Editing an antibody against an OmpA-like domain

The target is an OmpA-like domain-containing protein from an Ignavibacteriota bacterium, possibly just one domain of it. The site is mainly a helical surface mixing charged and nonpolar side chains, bordered by loop and strand residues. The binder is an antibody Fv. All structures and outcomes here come from computation, not experiment.

Target sequence: MYVVGHTDMTGGFEYNVGLSLKRAHAVVKALVNEYDIVAERLAGKGAGPLCPVGSNKNENGRKLNRRVELVEM

Starting design: VH: QVQLQQPGTELVNPGASLKMSCKTSGYTFTDFFIHWVKQTPGQGLEWIGAIDPENGYISYSQKFKGKATLTTDTSSSTAYMQLSSLTSEDSAVYYCARYRSKDGFYWGQGTSVTVSS VL: QIVLTQSPSSLAVSVGEKVTLSCKSSQSPPESLKFLVNRAWYQQKSGRSPKLLLHWTSTRQSGVPDRFTGSGSGTDFTLTISSVKAEDLAVYYCQQKSLLSATFGGGTKLEIK

Folding the sequences together gives this model.
């Protein structure tokens, strides 16, 4: 299972890729340690701002983009 | 045994900042998020946020962004919460807690904060 | 943000009566995340930290009497006390945990007549 971090488009691209990866790793840690999910079944990835689901032109859309997704491998 | 130790009471002046501690023992500090919860008679329990002691990632409740700042010191296995620009509405009991899905929240004893006028 | 609406806000009952407390979530979790949503009930007596009664909707924590039961479907979940005892005087909070966040209900004050 991939744990994919996402950002809005506020700020620099490379910063957002790093932030999205940090978010993904935090979620992986919670899944392993809070939920006892086996770590070998998880891989954290950062997609930065590249996969928006809302408009980056308003705060409501940016809130939707600041998210984590669980994706089957 | 897991312990989360908090100071019992804090008296503070309006407008000041307060940094309160949560000293942990009995487990590997960096393995678990530390959660913070506010309790008032009128609003009950309110989740403030959580911090990952290993990589510094923080999740805040929207209500507490700008009011609370979460930090940790891994060398002492201690989590901190700083409250800024205190008002009487910040008078409450503040808990730190650790979460496991099989056990729920494991709570500290709480810090009673009184903001005097 | 998810809001938990808890009802009633207070009630008074006699020893031996059955009590049902309700908690309603403002939204369903995404289907891919439903397996991580942990719904719980906490009991808090005056001057004490909250005590876990139920988690995963209906799983009783060790040491909790079997008169405490939980159920739920969709966005709704409940705590039932089948035969209230005097020692059950407390405030009860529903709670929902998701990834990296949590939400509490407003609480129910249970009084014994």
């Amino acid at each position: 299972m991939y744990v994919v971090g996402h950002t809005d488009m506020t700020g620099g691209f490379e910063y957002n890729v790093g932030l999205s990866l940090k978010r993904a790793h935090a979620v992986v840690k919670a899944l392993v340690n809070e939920y006892d999910i086996v770590a070998e079944r998880l891989a954290g990835k950062g997609a930065g701002p590249l996969c928006p689901v809302g408009s980056n032109k308003n705060e409501n859309g940016r809130k939707l983009n600041r998210r984590v997704e669980l994706v089957e491998m | 045994q897991v312990q989360l130790q908090q100071p019992g009471t804090e008296l503070v002046n309006p407008g000041a900042s307060l940094k309160m501690s949560c000293k942990t023992s009995g487990y590997t500090f960096t393995d678990f998020f530390i959660h913070w919860v506010k309790q008032t008679p009128g609003q009950g329990l309110e989740w403030i946020g959580a911090i990952d002691p290993e990589n510094g990632y923080i999740s805040y409740s929207q209500k507490f962004k700008g009011k609370a700042t979460l930090t940790t010191d891994t060398s002492s296995s201690t989590a901190y919460m700083q409250l800024s620009s205190l008002t009487s509405e910040d008078s409450a009991v503040y808990y730190c807690a650790r979460y496991r899905s099989k056990d729920g929240f494991y709570w500290g004893q709480g810090t009673s904060v009184t903001v005097s006028s | 943000q998810i809001v938990l609406t808890q009802s009633p806000s207070s009630l008074a009952v006699s020893v031996g009566e059955k009590v049902t407390l309700s908690c309603k979530s403002s939204q369903s979790p995404p289907e891919s995340l439903k397996f991580l949503v942990n719904r719980a009930w906490y009991q808090q007596k005056s001057g004490r930290s909250p005590k876990l009664l139920l988690h995963w909707t209906s799983t009783r924590q060790s040491g909790v009497p079997d008169r405490f039961t939980g159920s739920g479907s969709g966005t709704d979940f409940t705590l039932t006390i089948s035969s209230v005892k005097a020692e059950d005087l407390a405030v009860y909070y529903c709670q929902q945990k998701s990834l990296l966040s949590a939400t509490f209900g407003g609480g129910t004050k249970l009084e014994i007549k």

Numbering runs sequentially along each chain. Binder residues are marked VH or VL, and unmarked residues belong to the target.

At the start, VH Asp52 and VH Glu54 form salt bridges with Lys29, while VH Tyr57 lies against Lys22, Arg23 and Ala26. Further along the helix, VH His35 and VL Lys97 engage Glu34, and VH Tyr99, VL Leu36 and VL Trp56 gather around Tyr35. VL Leu99 and VL Leu100 cover Val27.

The design bearing VH p.Asp31His + p.Phe33His + p.Arg100Lys is predicted to perform like the starting design. VH His31 keeps a backbone hydrogen bond to Asn33 and adds packing there. VH His33 trades contact with Ala30 for a hydrogen bond to Glu34, but VH His35 loses its own. VH Lys100, still positive, preserves the salt bridge to Asp36. These exchanges may roughly cancel, and the start remains the running best.

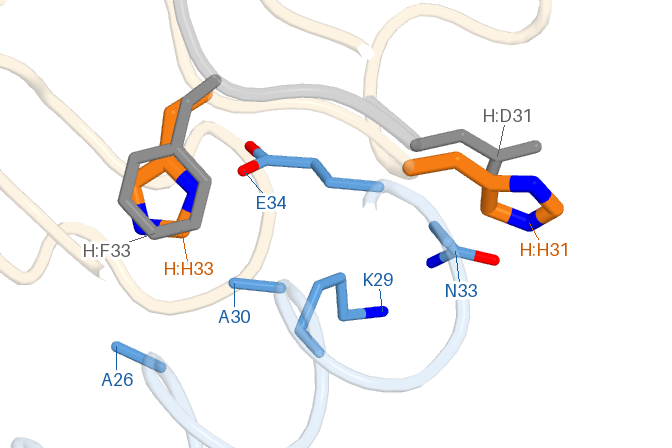
VH p.Phe33His and p.Asp31His near Ala26, Asn33 and Glu34, with old side chains gray, new ones orange and target residues blue. Throughout, dashed lines are the polar contacts of just the one model drawn; a bond that most other predictions lack is treated as absent in the text.

Should VH p.Phe32His + p.Phe33Ile + VL p.Lys97Arg be adopted, the target is expected to be held more tightly. VH His32 still rests on Asn33, and VL Arg97 maintains the salt bridge to Glu34. VH Ile33 meets Lys29, whereas the larger ring lay on Ala26 and Ala30. Nearby, VH Asp52 reaches Ala26 and VH Tyr57 reaches Leu19, although VH His35 loses its bond to Glu34. The heavy chain may fit the helix better, but no single edit can be credited. All three carry forward.

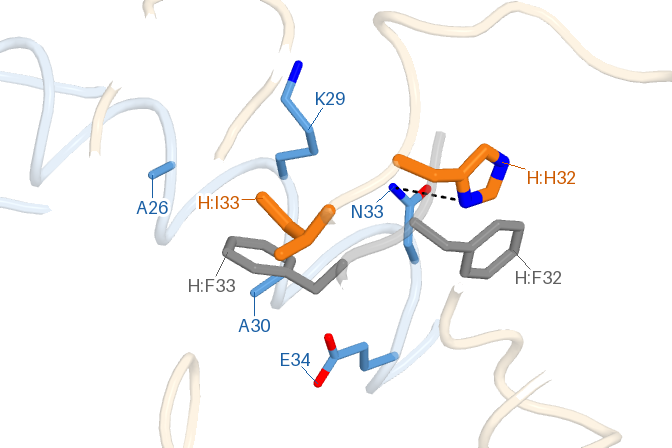
VH p.Phe33Ile and p.Phe32His beside Ala26, Lys29, Ala30 and Asn33.

In this binder, VH p.Asn55Glu + p.Tyr57Phe boosts predicted binding. VH Glu55 gives up the asparagine's hydrogen bond to the Lys22 backbone, and its longer side chain both touches and hydrogen bonds to His25. VH Phe57 lacks the hydroxyl and loses the bond to Arg23, yet still spans Leu19, Lys22, Arg23 and Ala26. Lysine and arginine have long hydrocarbon stems, so even this charged patch can suit a nonpolar ring. Both edits join the running best.

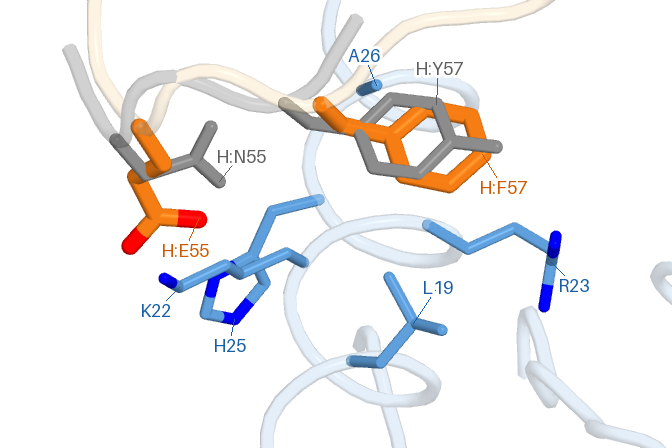
VH p.Tyr57Phe and p.Asn55Glu with Leu19, Lys22, Arg23, His25 and Ala26.

Taken as a pair, VH p.Asp31Asn + p.Ser101Gln appears binding-neutral in the model. VH Asn31 makes the same backbone bond to Asn33 as the aspartate. VH Gln101 hydrogen bonds to Asp36, as the serine does, and its added packing there brings no evident benefit. Neither edit is kept.

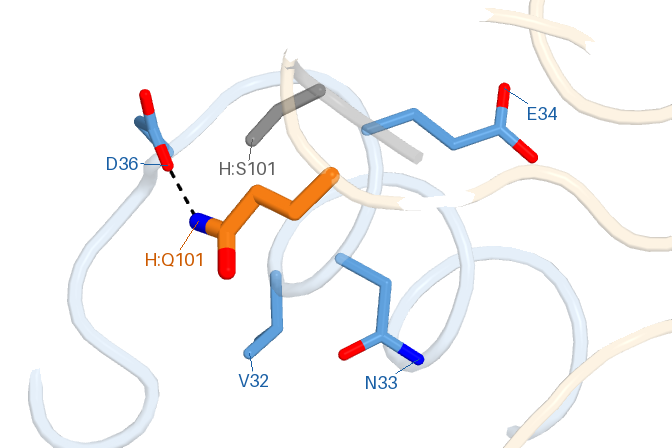
VH p.Ser101Gln near Asn33, Glu34 and Asp36.

Once VH p.Phe57Val + VL p.Leu99Ile is made, the modelled interaction is severely undermined. The short VH Val57 no longer reaches Leu19. VL Ile99 keeps Val27 but loses Leu31 and a backbone bond to Tyr35, while neighboring VL Leu100 comes away from Ala26 and Val27. New hydrogen bonds elsewhere to Glu34 and Tyr35 apparently cannot make up for thinner nonpolar packing in both chains. The running best stands.

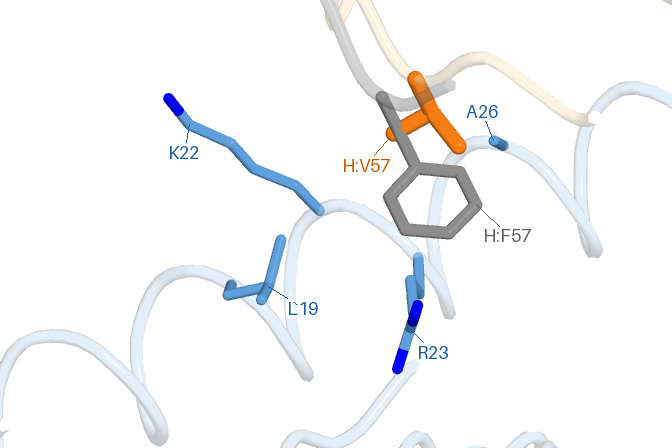
VH p.Phe57Val with Leu19, Lys22, Arg23 and Ala26.

For VH p.Asp31Ala + p.Phe57Trp + VL p.Trp56Tyr, the prediction is much weaker binding than the running best. Beforehand, these positions supply the backbone bond to Asn33, the ring spanning Leu19 to Ala26, and packing on Tyr35, respectively. The edited antibody cannot be placed reliably on the target, so there are no new contacts to explain the drop. The edits are discarded.

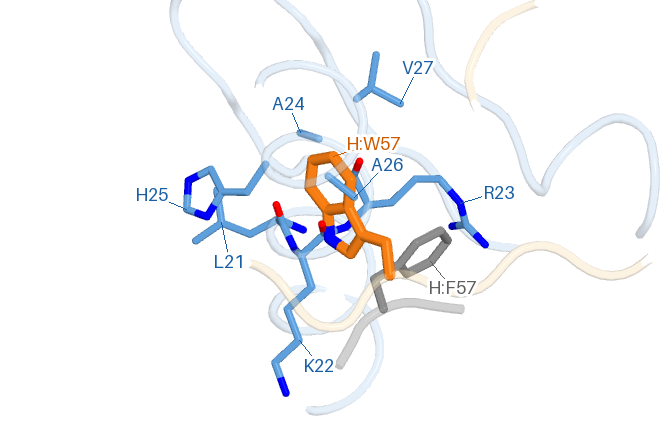
VH p.Phe57Trp laid onto the earlier design's pose, near Lys22, Arg23 and Ala26.

The design bearing VH p.Asp31Gly is computed to perform about as well as the running best. Glycine removes the side chain entirely, yet the bond to Asn33 survives because it comes from the binder's backbone. This suggests that the side chain matters little, and that alanine here is probably not the main trouble in the previous design. VH Asp31 stays.

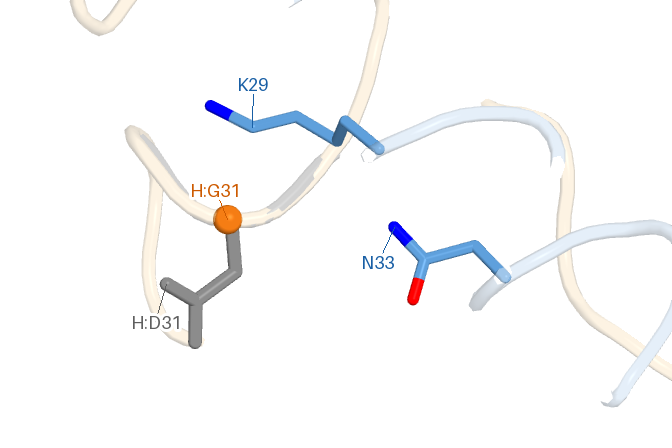
VH p.Asp31Gly beside Lys29 and Asn33.

Should VL p.Ser98Asp be adopted, the target is predicted to be held more tightly. The serine only grazes Tyr35, whereas VL Asp98 makes a backbone hydrogen bond to it. VH His35 regains Glu34, and VH Ser101 gains packing on Tyr35 and a backbone-to-backbone bond with Asn33. In exchange, VL Phe35 leaves Leu70 and VL Leu36 loses its bond to Tyr35. This lone edit earns the credit, though it probably works by resettling the loops, since the new carboxylate forms no salt bridge with the target. It carries forward.

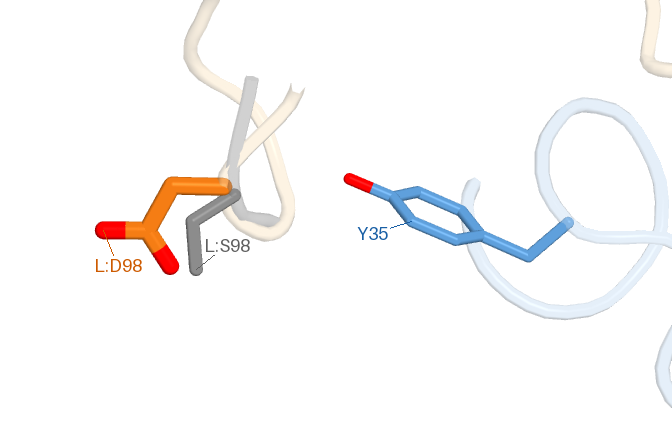
VL p.Ser98Asp next to Tyr35.

In this binder, VH p.Phe57Trp + VL p.Asp98Leu reduces predicted binding. VH Trp57 touches the same residues as the phenylalanine, so its contacts reveal no penalty. VL Leu98 loses the bond to Tyr35 and finds no stable partner, while VH Ser101 stops packing on Tyr35 and VL Phe35 moves from Ile37 to Leu70. Partly undoing the previous rearrangement may be the cost, although the bulkier ring could contribute. Neither edit is kept.

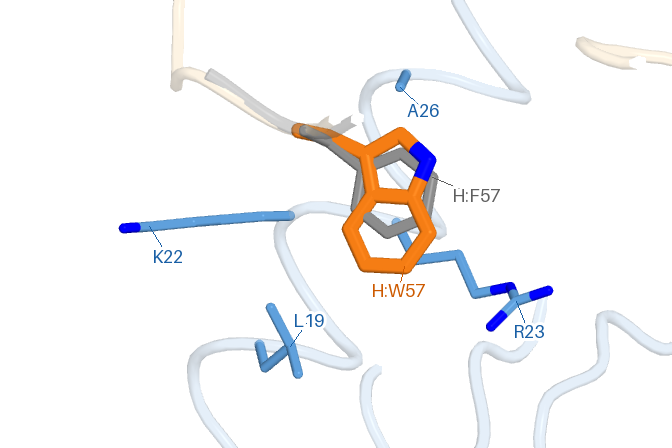
VH p.Phe57Trp with Leu19, Lys22, Arg23 and Ala26.

Taken together, VH p.Phe57Leu + p.Tyr99Asp appears to disfavor binding strongly in the model. No dependable pose emerges, leaving only the old contacts to reason from. VH Leu57 removes the flat ring lying along the helix. VH Asp99 puts a negative charge where tyrosine rests against Glu34, which could cause repulsion. Either or both may be responsible, and the running best is unchanged.

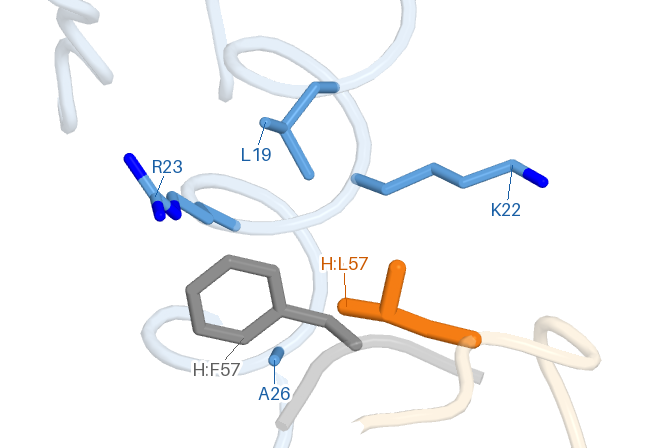
VH p.Phe57Leu near Leu19, Lys22, Arg23 and Ala26.

Once VL p.Trp56Ile + p.Arg97Asn + p.Leu99Tyr is made, the predicted interaction is greatly weakened. In the running best all three positions touch Tyr35, with VL Arg97 also pairing with Glu34 and VL Leu99 resting on Val68. Neutral asparagine cannot form that salt bridge, and the other edits reshape the surface around Tyr35. These are plausible costs, but the new complex is too uncertain to confirm them. The design is set aside.

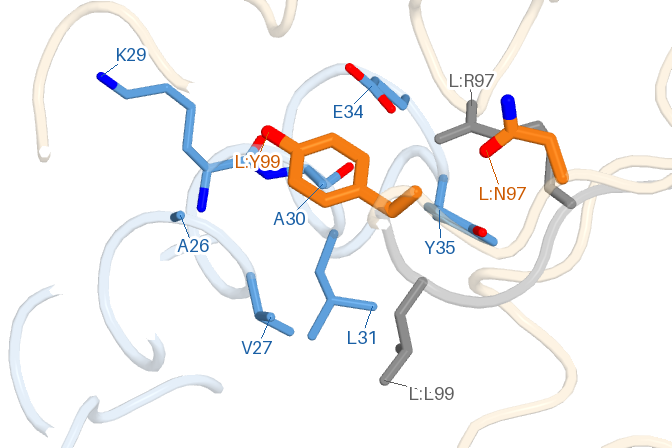
VL p.Leu99Tyr and p.Arg97Asn laid onto the earlier design's pose, near Val27, Leu31, Glu34 and Tyr35.

For VH p.Glu54Pro + p.Tyr99Phe, computed binding falls far below the running best. VH Pro54 loses the salt bridge to Lys29 and makes no lasting contact, and its rigid backbone may also distort the loop. VH Phe99 only brushes Glu34, where the tyrosine packs against it. Nearby, VH Glu55 slips off Lys22, and VH Ser101 loses its Asn33 bond and Tyr35 packing. With both loops affected, the blame cannot be divided. Both edits are dropped.

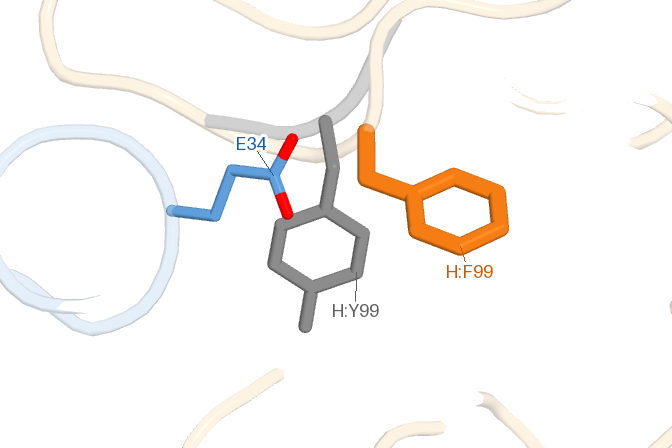
VH p.Tyr99Phe beside Glu34.

The design bearing VL p.Leu36Arg + p.Arg97Ser is predicted to underperform the running best by a wide margin. VL Leu36 sits among Leu31, Tyr35 and Ile37, a largely nonpolar patch likely to be a poor home for arginine. VL Ser97 has neither the reach nor the charge to pair with Glu34. Neither new residue holds a steady contact, the antibody shifts on the target, and VH His35 loses Glu34 too. The running best stays.

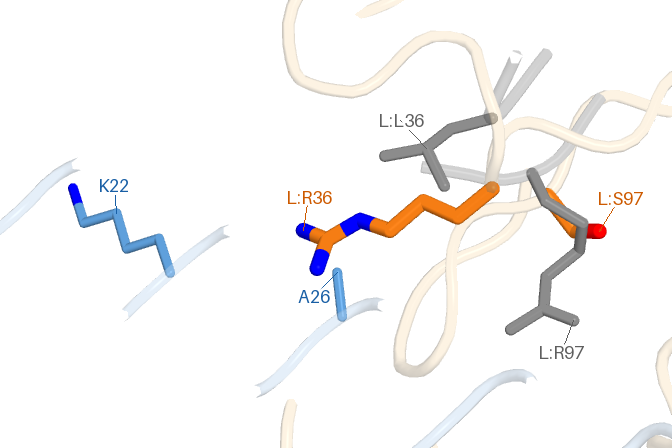
VL p.Leu36Arg and p.Arg97Ser, with the old binder laid onto the new pose and Lys22 and Ala26 drawn.

Should VH p.Phe57Met + p.Ser101Lys be adopted, the target is expected to be held more weakly. Flexible VH Met57 keeps Lys22, Arg23 and Ala26 but misses Leu19. VH Lys101 gains a salt bridge to Asp36 while giving up the serine's backbone bond to Asn33 and its packing on Glu34 and Tyr35. The new charge pair seems not to repay the lost fit, and the edits are left behind.

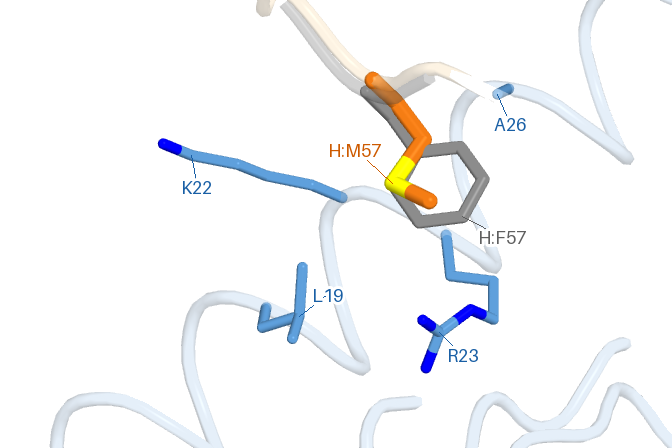
VH p.Phe57Met with Leu19, Lys22, Arg23 and Ala26.

In this binder, VL p.Leu100Phe sharply reduces predicted binding. VL Leu100 nestles against Ala26 and Val27, whereas the phenylalanine design has no trustworthy pose. Because the edit stands alone, the loss belongs to this position. Both side chains are hydrophobic, so shape is the likely issue: a broad, rigid ring may not fit so close to the helix. The leucine is retained.

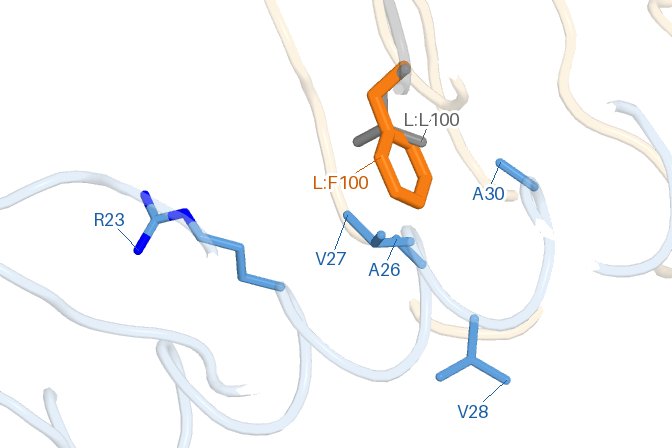
VL p.Leu100Phe laid onto the earlier design's pose, near Arg23, Ala26, Val27 and Ala30.

The best design overall carries VH p.Phe32His + p.Phe33Ile + p.Asn55Glu + p.Tyr57Phe and VL p.Lys97Arg + p.Ser98Asp. It is predicted to bind far better than the start, and its interface is modelled with confidence.

Final design: VH: QVQLQQPGTELVNPGASLKMSCKTSGYTFTDHIIHWVKQTPGQGLEWIGAIDPEEGFISYSQKFKGKATLTTDTSSSTAYMQLSSLTSEDSAVYYCARYRSKDGFYWGQGTSVTVSS VL: QIVLTQSPSSLAVSVGEKVTLSCKSSQSPPESLKFLVNRAWYQQKSGRSPKLLLHWTSTRQSGVPDRFTGSGSGTDFTLTISSVKAEDLAVYYCQQRDLLSATFGGGTKLEIK

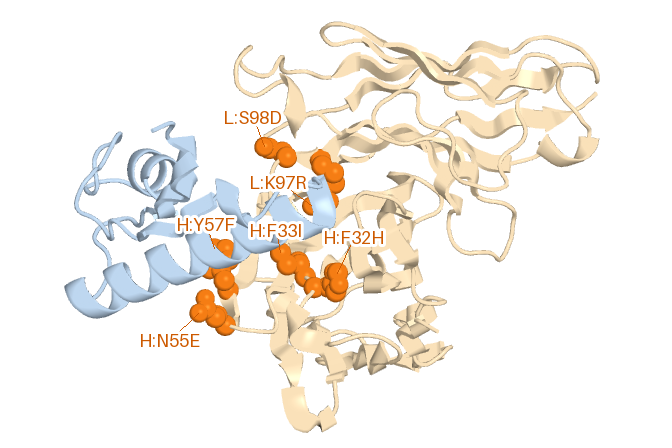
The whole final complex, with the target pale blue, the binder pale orange and side chains that differ from the start as orange spheres.

The predictions favor a binder that lays well-fitted nonpolar side chains along the helix: phenylalanine at VH 57 reaching Leu19, leucine at VL 100 against Ala26 and Val27, and leucine at VL 36 among Leu31, Tyr35 and Ile37. They also favor matching polar partners, with acids at VH 52 and VH 54 for Lys29, glutamate at VH 55 for His25, and arginine at VL 97 for Glu34. Around Glu34 and Tyr35, the preferred arrangement uses VH Tyr99, a small VH Ser101, VL Trp56, VL Asp98 and VL Leu99. VH 31 works through its backbone and seems to need no particular side chain.

The predictions argue against phenylalanine at VL 100 and, less directly because those edits come in combinations, against replacing VH Phe57, removing the salt bridges to Lys29 or Glu34, or putting arginine at VL 36 or an acid at VH 99. Throughout, they favor preserving close packing over adding a polar bond at its expense.